Interviewer: The surface this nanobody covers is a mostly helical face of a putative pterin-4-alpha-carbinolamine dehydratase from Carnobacteriaceae, mixing charged and hydrophobic side chains.

The target sequence is: MTDNPKDISKEEIQDKLADLDNWELVEGKKISKSYSFDDFKQALDFTNKVGQVAEDINHHPNIFLTWGKVKITIHTFQTNSLTANDFKLAQKIDQIDSQ

The starting nanobody, our first baseline, is: QVQLVESGGGLVQAGDSLRLSCAASGRTSSLDLVAWFRQAPGKEREFVAAINLKDGSTYYADSVRGRFTISKDNAKNTVNLRMNSLKSEDTAIYYCAADRIFLGPPYIKPNLMDYWGQGTQVTVSS

Here is the predicted structure of the unmutated complex.
């Protein structure tokens, strides 16, 4: 999948969101998920795993990290919309949790 | 959700041809790509060939280009790898893998595949 200029349809977005684990649509063009942890170390460990996934697909999220919390927000700046890259990243992040 | 089963491996002589099949079952309509990887003893798993299930595009490693052909059989829901002019270097366990969201050729990598078969042995003797 290239960075196709045609956006994913609203129906396709809902289908792809349904395959993800509790990601929310934000402003029609971003997807976001929040995580809670027992302490900062666990939150940081998770953040590092997210970073590795982002490097593996060369697509990077906004990461908010604080004590016991991480919030991941994903979108594609080049298209100002959601693309396959955004959903692939979220999909791989979900796989971190399934261990 | 998706199960992949390889078949068609075996022992052949250099110069022979062999056909591998990857049978997919379950939620197969969710798949973008099926790829073959192989792993020789003491080596890492390497890309062999792939087919984009949505548009039919095919991709090949340089080492197999012109000798191997990947194709899809929609009626049988299988992806086949026809291997011609086999060499001893082709000896490996061949794995079928599938990717739900294919980002393009640079991302045909083992760690980005969602499903894997158990593998089938191909041994090419001189």
């Amino acid at each position: 999948m290239t960075d196709n200029p045609k956006d994913i349809s609203k129906e396709e977005i809902q289908d792809k969101l349904a395959d993800l684990d509790n990601w929310e649509l934000v402003e029609g063009k971003k997807i976001s998920k929040s995580y809670s942890f027992d302490d900062f170390k666990q939150a940081l460990d998770f953040t590092n795993k997210v970073g590795q996934v982002a490097e593996d697909i060369n697509h990077h999220p906004n990461i908010f990290l604080t004590w016991g919390k991480v919030k991941i927000t994903i979108h594609t700046f080049q298209t100002n919309s959601l693309t396959a890259n955004d959903f692939k990243l979220a999909q791989k992040i979900d796989q971190i949790d399934s261990q | 959700q998706v199960q992949l089963v390889e078949s068609g491996g075996g022992l052949v002589q250099a110069g022979d041809s062999l056909r591998l099949s990857c049978a997919a079952s379950g939620r197969t309509s969710s798949l973008d790509l099926v790829a073959w990887f192989r792993q020789a003893p003491g080596k890492e798993r390497e890309f062999v060939a792939a087919i984009n299930l949505k548009d039919g595009s095919t991709y090949y490693a340089d080492s197999v280009r012109g000798r191997f052909t990947i194709s899809k059989d929609n009626a049988k829901n299988t992806v086949n790898l026809r291997m011609n002019s086999l060499k001893s270097e082709d000896t490996a366990i061949y794995y079928c893998a599938a990717d739900r969201i294919f980002l393009g050729p640079p991302y045909i990598k083992p760690n980005l595949m969602d499903y894997w078969g158990q593998g089938t042995q191909v041994t090419v003797s001189s």

With each chain numbered sequentially, not by an antibody scheme, how do they meet?

Designer: Every structure and binding effect here is a computed prediction, not an experimental finding. The nanobody mainly uses its CDR3 loop. Its I101 rests against target A84, F87 and K88, while its L103, Y107 and L112 gather around target I57. Its D99 forms a salt bridge with target K88, and its R27, in CDR1, with target D19.

Interviewer: The first round makes the substitutions D32E in CDR1, and D99N and P106G in CDR3. Should they go into affinity maturation?

Designer: No, they are predicted to undermine binding badly. The variant has no reliable placement on the target. D32 and P106 have no stable target contact to lose, but asparagine removes the charge that pairs D99 with target K88, a plausible cause.

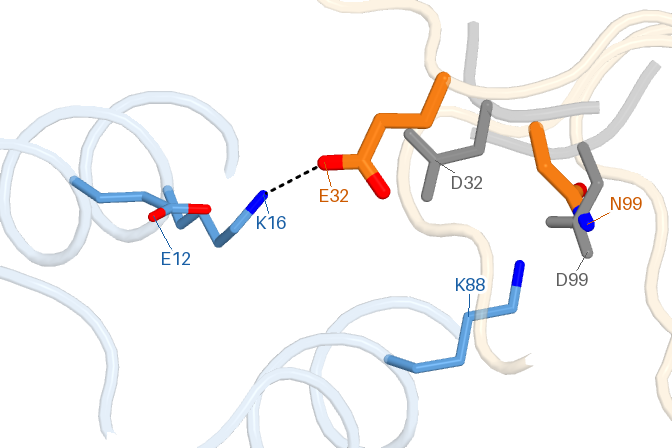
D32E and D99N with target E12, K16 and K88, showing old side chains in gray, new ones in orange and target residues in blue. In every panel, a dashed line is a polar contact in that particular model; the text counts only contacts that most of the models share.

Interviewer: Would K109S with L112Y, both in CDR3, bind more weakly than the baseline, or more strongly?

Designer: Much more weakly, the predictions say, with no settled pose. K109 only grazes target D56, whereas L112 touches target I57 and hydrogen-bonds to target K88 through its backbone. A tyrosine ring may be too bulky there.

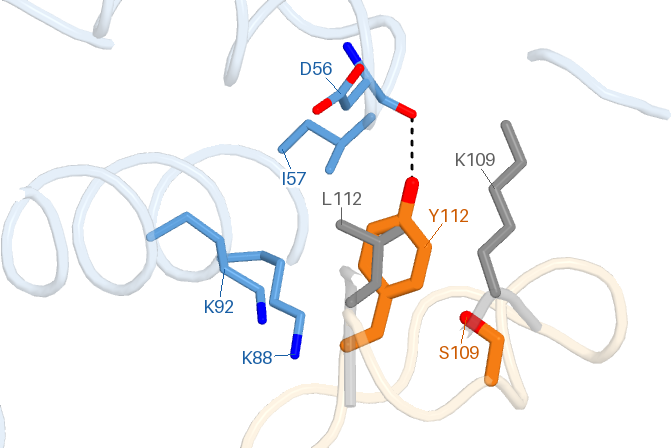
L112Y and K109S with target D56, I57, K88 and K92.

Interviewer: Do D99N, F102V, Y107Q and L112I, all in CDR3, leave binding intact?

Designer: No, predicted binding is severely impaired and the pose is uncertain. F102 makes no lasting contact, but the others alter the partners of target K88 and I57 together. Y107 both leans on that isoleucine and hydrogen-bonds to its backbone, which the shorter glutamine may be unable to do.

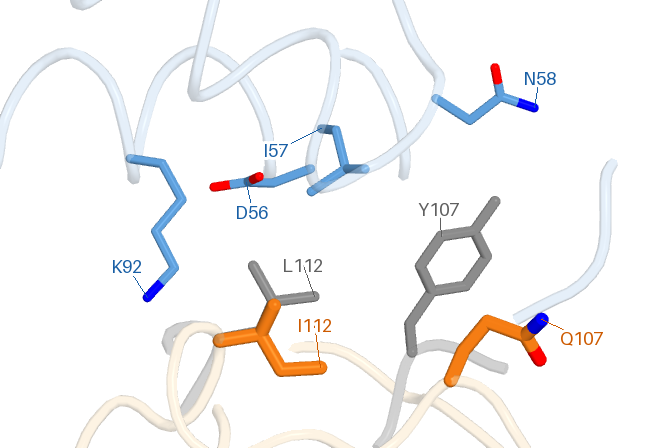
Y107Q and L112I, overlaid on the baseline pose, with target D56, I57, N58 and K92.

Interviewer: Is the R27E, F102Y and Y107K variant better, worse or the same?

Designer: Far worse in the predictions, without a dependable pose. R27E turns attraction to target D19 into likely repulsion, and Y107K replaces the ring beside hydrophobic target I57 with a charged chain. Either could explain it.

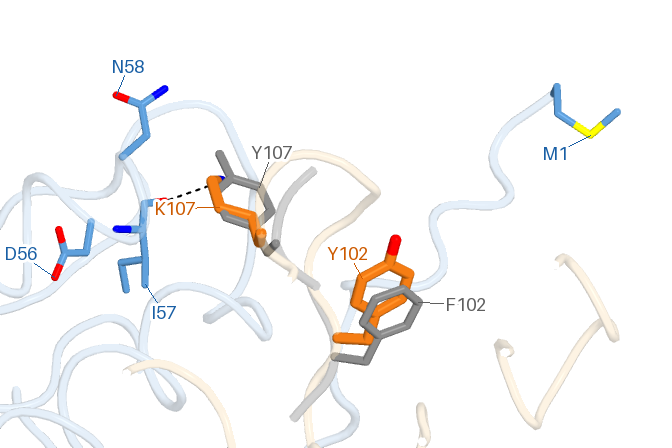
Y107K and F102Y with target M1, D56, I57 and N58.

Interviewer: Should L103D, Y107I, K109Y and M113Y in CDR3 go forward?

Designer: No, expected binding falls sharply, and no clear pose emerges. K109 and M113 only brush the target, but L103 nestles among target I57, A84, N85 and K88. Burying an aspartate there is probably costly, though Y107 loses its hydrogen-bonding hydroxyl too.

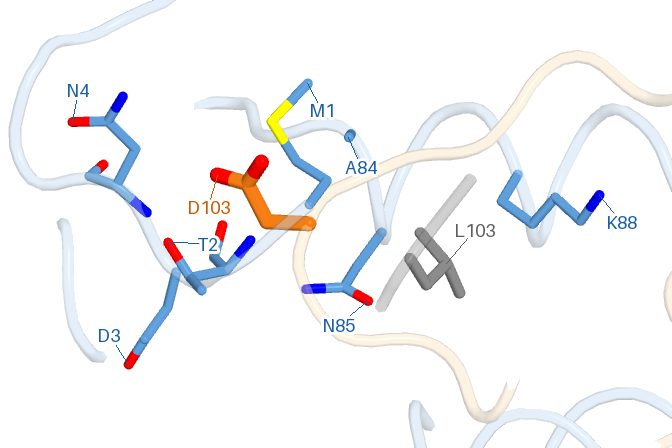
L103D, overlaid on the baseline pose, with target M1, T2, D3, N4, A84, N85 and K88.

Interviewer: Take S30R in CDR1, N52D in CDR2, and P106G and N111R in CDR3. Weaker or stronger?

Designer: Probably neither; predicted binding is roughly equal, so the baseline stays. R30 gains a salt bridge to target D19, and R111 turns a hydrogen bond with target D56 into a salt bridge. Positions 52 and 106 still make no stable contact, while L103 loses target I57. Water competes for exposed charges, so the new pairs may be worth little.

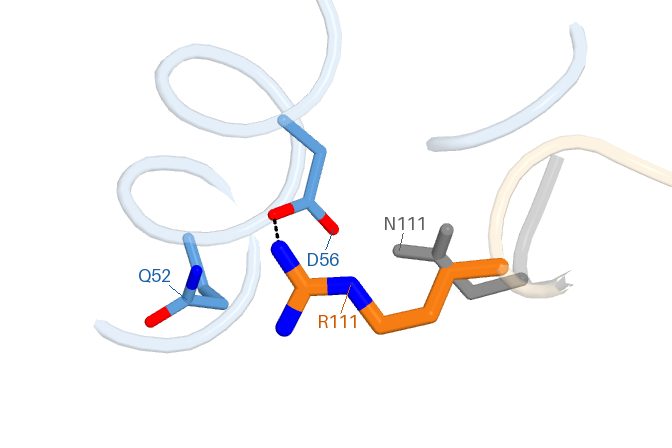
N111R with target Q52 and D56.

Interviewer: Do I101L and L103I leave binding intact?

Designer: No, they impair predicted binding, and the placement becomes doubtful. Both keep size and hydrophobicity but move a branch point. Shape may therefore matter around target A84, F87 and K88, although this round can't say at which position.

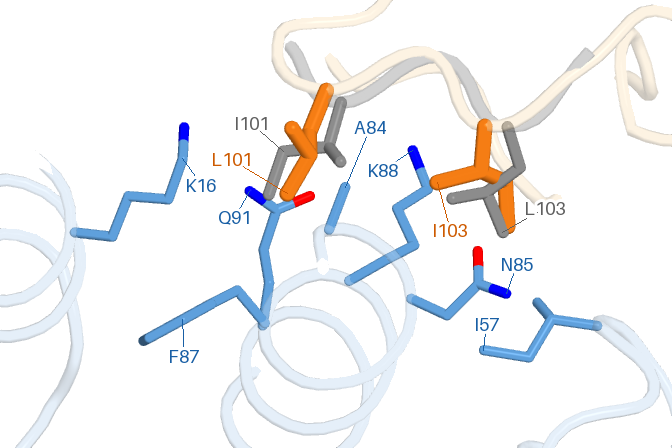
I101L and L103I with target K16, I57, A84, N85, F87, K88 and Q91.

Interviewer: What about S30N and L33A in CDR1, with I101Y and L103I: better, worse or the same?

Designer: Better, as modelled, and this becomes the baseline. Y101 gives up target A84 but spreads across target K16, L20, F87, K88 and Q91, and hydrogen-bonds to the backbone of K16. Tyrosine's broad ring and polar tip seem suited to that surface. I103 keeps most of leucine's contacts, N30 gains a hydrogen bond to target D19, and position 33 still has no stable contact.

Elsewhere, the nanobody's D32 gains a salt bridge with target K16, and its R100 one with target D19, while its N111 loses target D56 and its D114 loses the bridge to target K92.

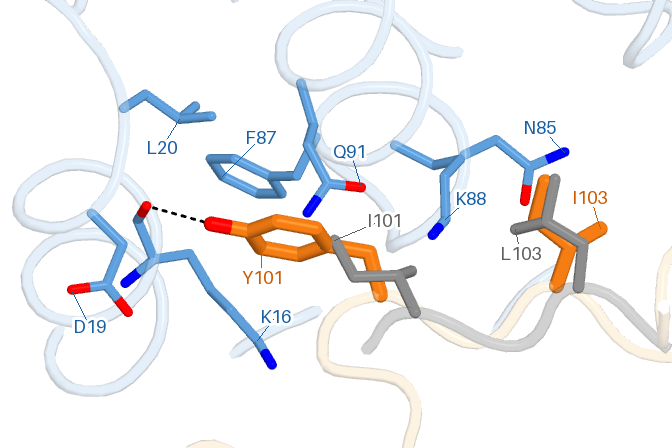
I101Y and L103I with target K16, D19, L20, N85, F87, K88 and Q91.

Interviewer: Should Y101I and M113Q go into maturation?

Designer: No, they are predicted to weaken binding. Isoleucine regains target A84 but lets go of target K16 and L20. The nanobody's R100 also loses its bridge to target D19, and its I103 loses target I57. Neither residue at 113 holds the target, so I infer that the tyrosine is what's missed.

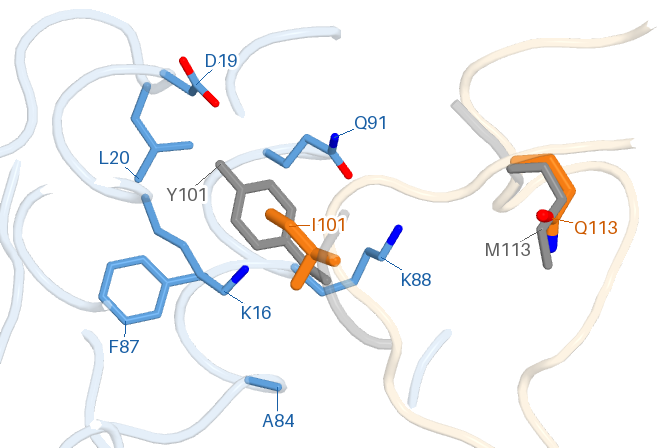
Y101I and M113Q with target K16, D19, L20, A84, F87, K88 and Q91.

Interviewer: Would D99L with I103L bind more weakly or more strongly?

Designer: Far more weakly, by prediction, with no trustworthy pose. Leucine at 103 sits well in the starting design, so suspicion falls on D99L, which can't form the salt bridge with target K88.

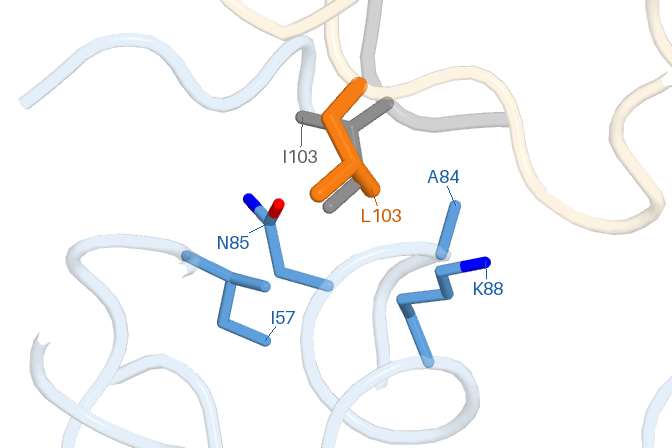
I103L with target I57, A84, N85 and K88.

Interviewer: Do K54R in CDR2 and L112P leave binding intact?

Designer: No, modelled binding drops steeply and the pose is unresolved. K54 has no stable contact, while L112 lies against target I57 and K92 and keeps its backbone hydrogen bond to target K88. Proline restricts the backbone and could distort that arrangement.

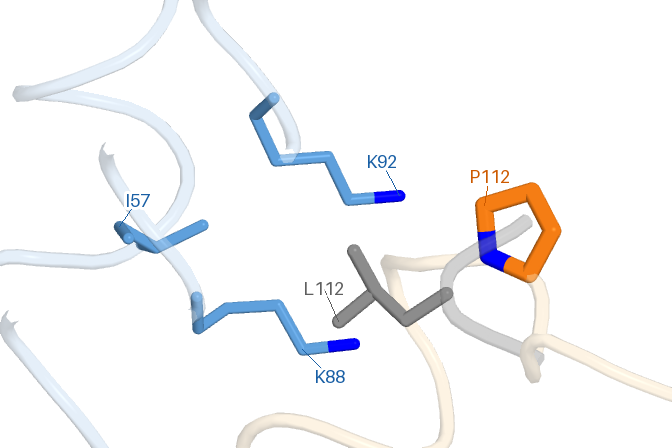
L112P with target I57, K88 and K92.

Interviewer: Is N52M with L112M better, worse or the same?

Designer: Better in the predictions, and both join the baseline. M112 keeps leucine's contacts and also settles against target K88, perhaps because an unbranched, flexible chain fits along a lysine's hydrocarbon stem. Position 52 still has no stable contact, but nearby K54 gains a salt bridge with target E12, and the nanobody's I103 reaches target A84. Either substitution could contribute.

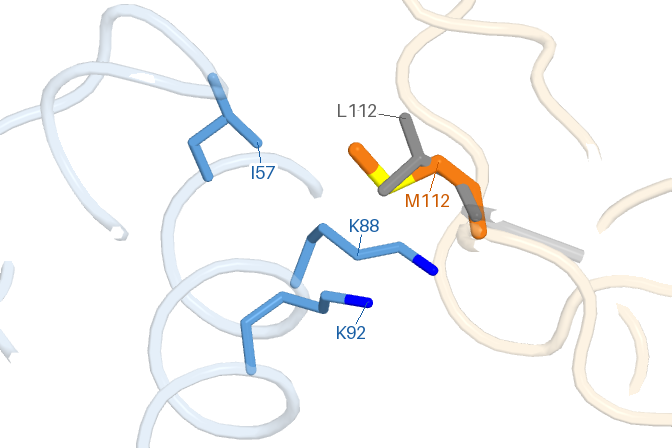
L112M with target I57, K88 and K92.

Interviewer: Should Y101D and D114K go forward?

Designer: No, they are expected to undermine binding severely, leaving no credible pose. Aspartate can't cover target L20 and F87 as the ring does. D114K also reverses the charge of a CDR3 residue that now hydrogen-bonds to target Q91, next to positive K92.

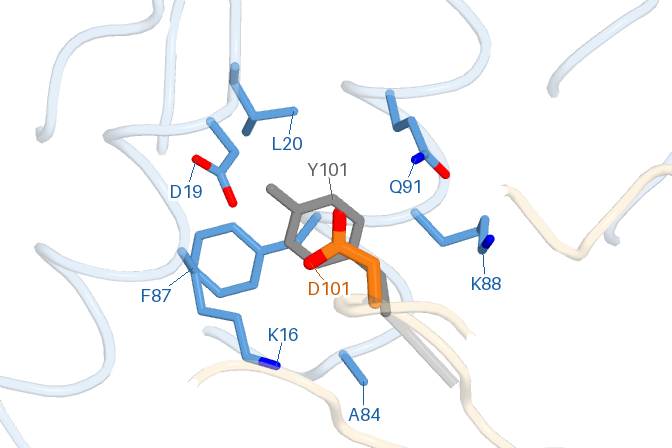
Y101D, overlaid on the baseline pose, with target K16, D19, L20, A84, F87, K88 and Q91.

Interviewer: Take R27G, D32I, D99W and P105G. Weaker or stronger?

Designer: Much weaker, the predictions suggest, with no definite placement. P105 has no stable contact, but the other substitutions remove charges paired with target D19, K16 and K88, respectively. Any relief from taking D32's negative charge away from target E12 apparently falls short.

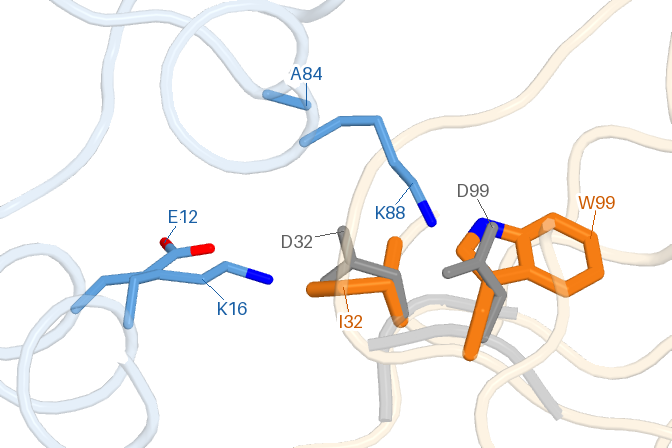
D32I and D99W, overlaid on the baseline pose, with target E12, K16, A84 and K88.

Interviewer: Do K54R, G104D and Y107W leave binding intact?

Designer: No, predicted binding suffers heavily and the pose is unreliable. Arginine keeps the charge that pairs with target E12, and G104 has no stable contact, so contacts explain little. Tryptophan might crowd target I57, or the loop might need glycine's flexibility.

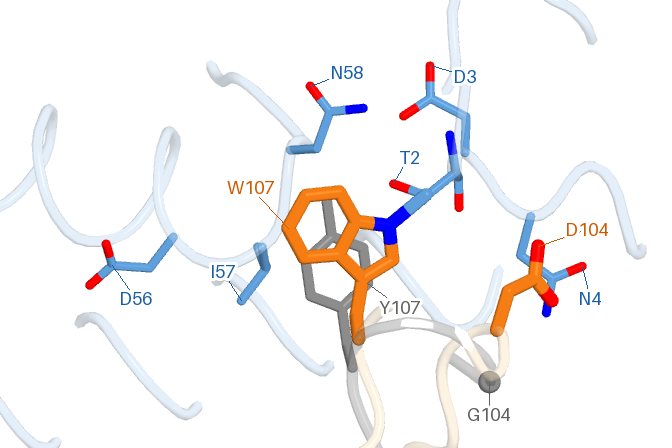
Y107W and G104D with target T2, D3, N4, D56, I57 and N58.

Interviewer: Is the N30G, Y107F, N111R and D114G variant better, worse or the same?

Designer: Far worse, as computed, with no convincing pose. The glycines remove side chains at positions that hydrogen-bond to target D19 and Q91. Phenylalanine keeps a ring for target I57, and N111, whose backbone now bonds to target K92, accepts arginine in an earlier round. The losses may add up, but none is isolated.

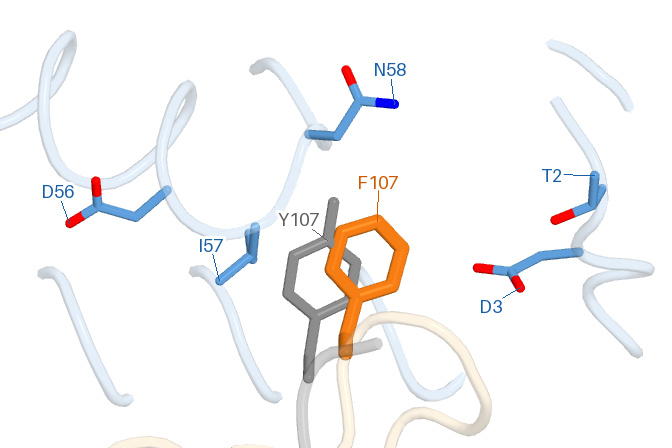
Y107F with target T2, D3, D56, I57 and N58.

Interviewer: Should L31T and V34M in CDR1, together with D99E, go into maturation?

Designer: Yes, they are predicted to boost binding and become part of the baseline. Glutamate keeps the salt bridge with target K88, and with its extra methylene also lies against that lysine. The nanobody's R100 now nestles against target D19, while its M112 loses target I57. Positions 31 and 34 have no stable target contact before or after, though they could help indirectly.

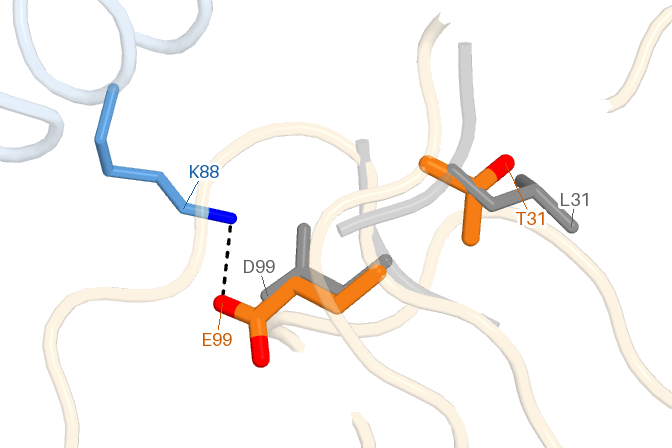
D99E and L31T with target K88.

Interviewer: Would R27Q with R100L bind more weakly or more strongly?

Designer: Much more weakly, in the predictions, although a pose remains. Both arginines lose their salt bridges to target D19. Q27 makes no lasting contact, while L100 still touches D19. New backbone hydrogen bonds from the nanobody's L100 and N30 to target K16 don't appear to compensate, suggesting that D19 wants a positive partner.

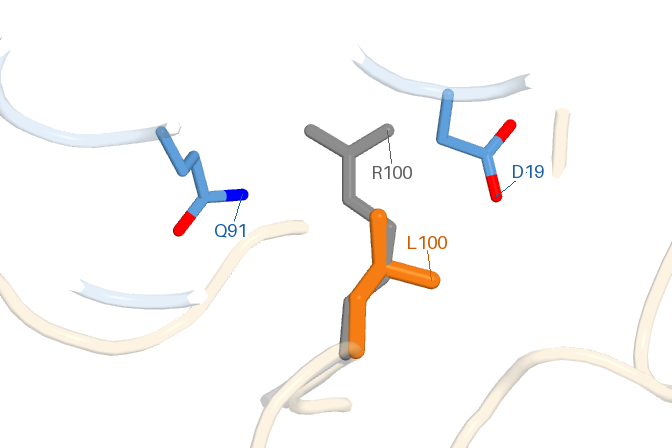
R100L with target D19 and Q91.

Interviewer: Do D32W, K54R, Y101H and N111E leave binding intact?

Designer: No, expected binding is greatly impaired and the placement is unclear. Tryptophan removes the charge facing target K16, and histidine is shorter and more polar than the tyrosine spanning target L20 and F87. Those are plausible causes, though the partners of target E12 and K92 change too.

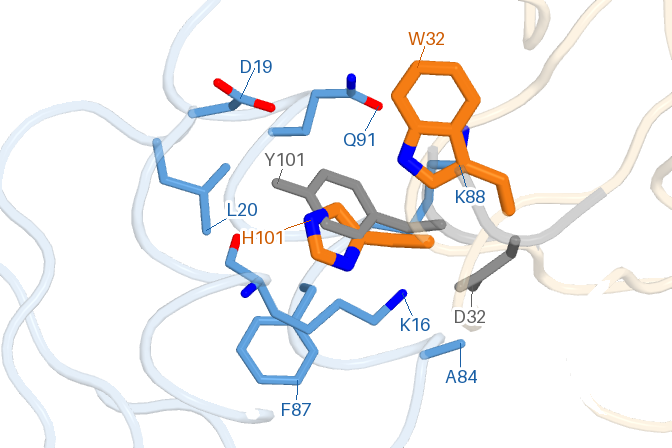
Y101H and D32W, overlaid on the baseline pose, with target K16, D19, L20, A84, F87, K88 and Q91.

Interviewer: Which design is best overall?

Designer: The one carrying S30N, L31T, L33A, V34M, N52M, D99E, I101Y, L103I and L112M. It is predicted to bind far better than the start, with a confidently modelled interface.

Its sequence is: QVQLVESGGGLVQAGDSLRLSCAASGRTSNTDAMAWFRQAPGKEREFVAAIMLKDGSTYYADSVRGRFTISKDNAKNTVNLRMNSLKSEDTAIYYCAAERYFIGPPYIKPNMMDYWGQGTQVTVSS

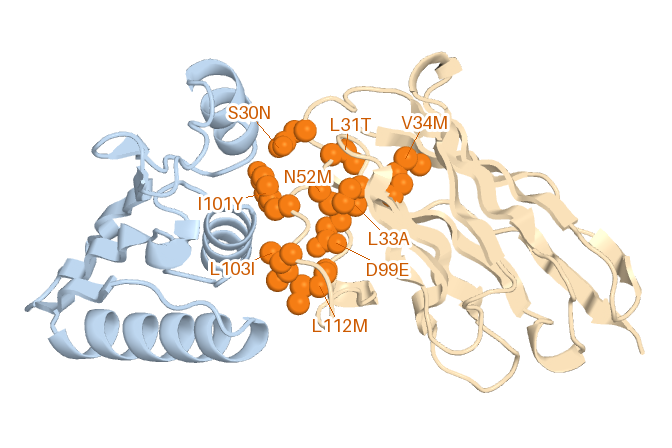
The whole final complex, with the target pale blue, the nanobody pale orange and side chains that differ from the start as orange spheres.

Interviewer: What does this target want from a binder?

Designer: The predictions favor a close-fitting CDR3 around target K88. That means an acid at nanobody position 99, glutamate in the best design, with flexible methionine at 112 and hydrophobic isoleucine at 103. They favor tyrosine at 101, reaching from target F87 across to K16 and L20, and tyrosine at 107 against target I57.

Around that core they favor complementary partners: the nanobody's R27, R100 and N30 for target D19, its D32 for target K16, its K54 for target E12, and its D114 for target Q91.

They disfavor removing the acid at 99, stripping the arginines from target D19, putting charges at 101, 103 or 107, and placing tyrosine or proline at 112. Extra salt bridges don't guarantee a predicted gain. Because substitutions always come in groups, these preferences are inferences, firmest where several rounds agree.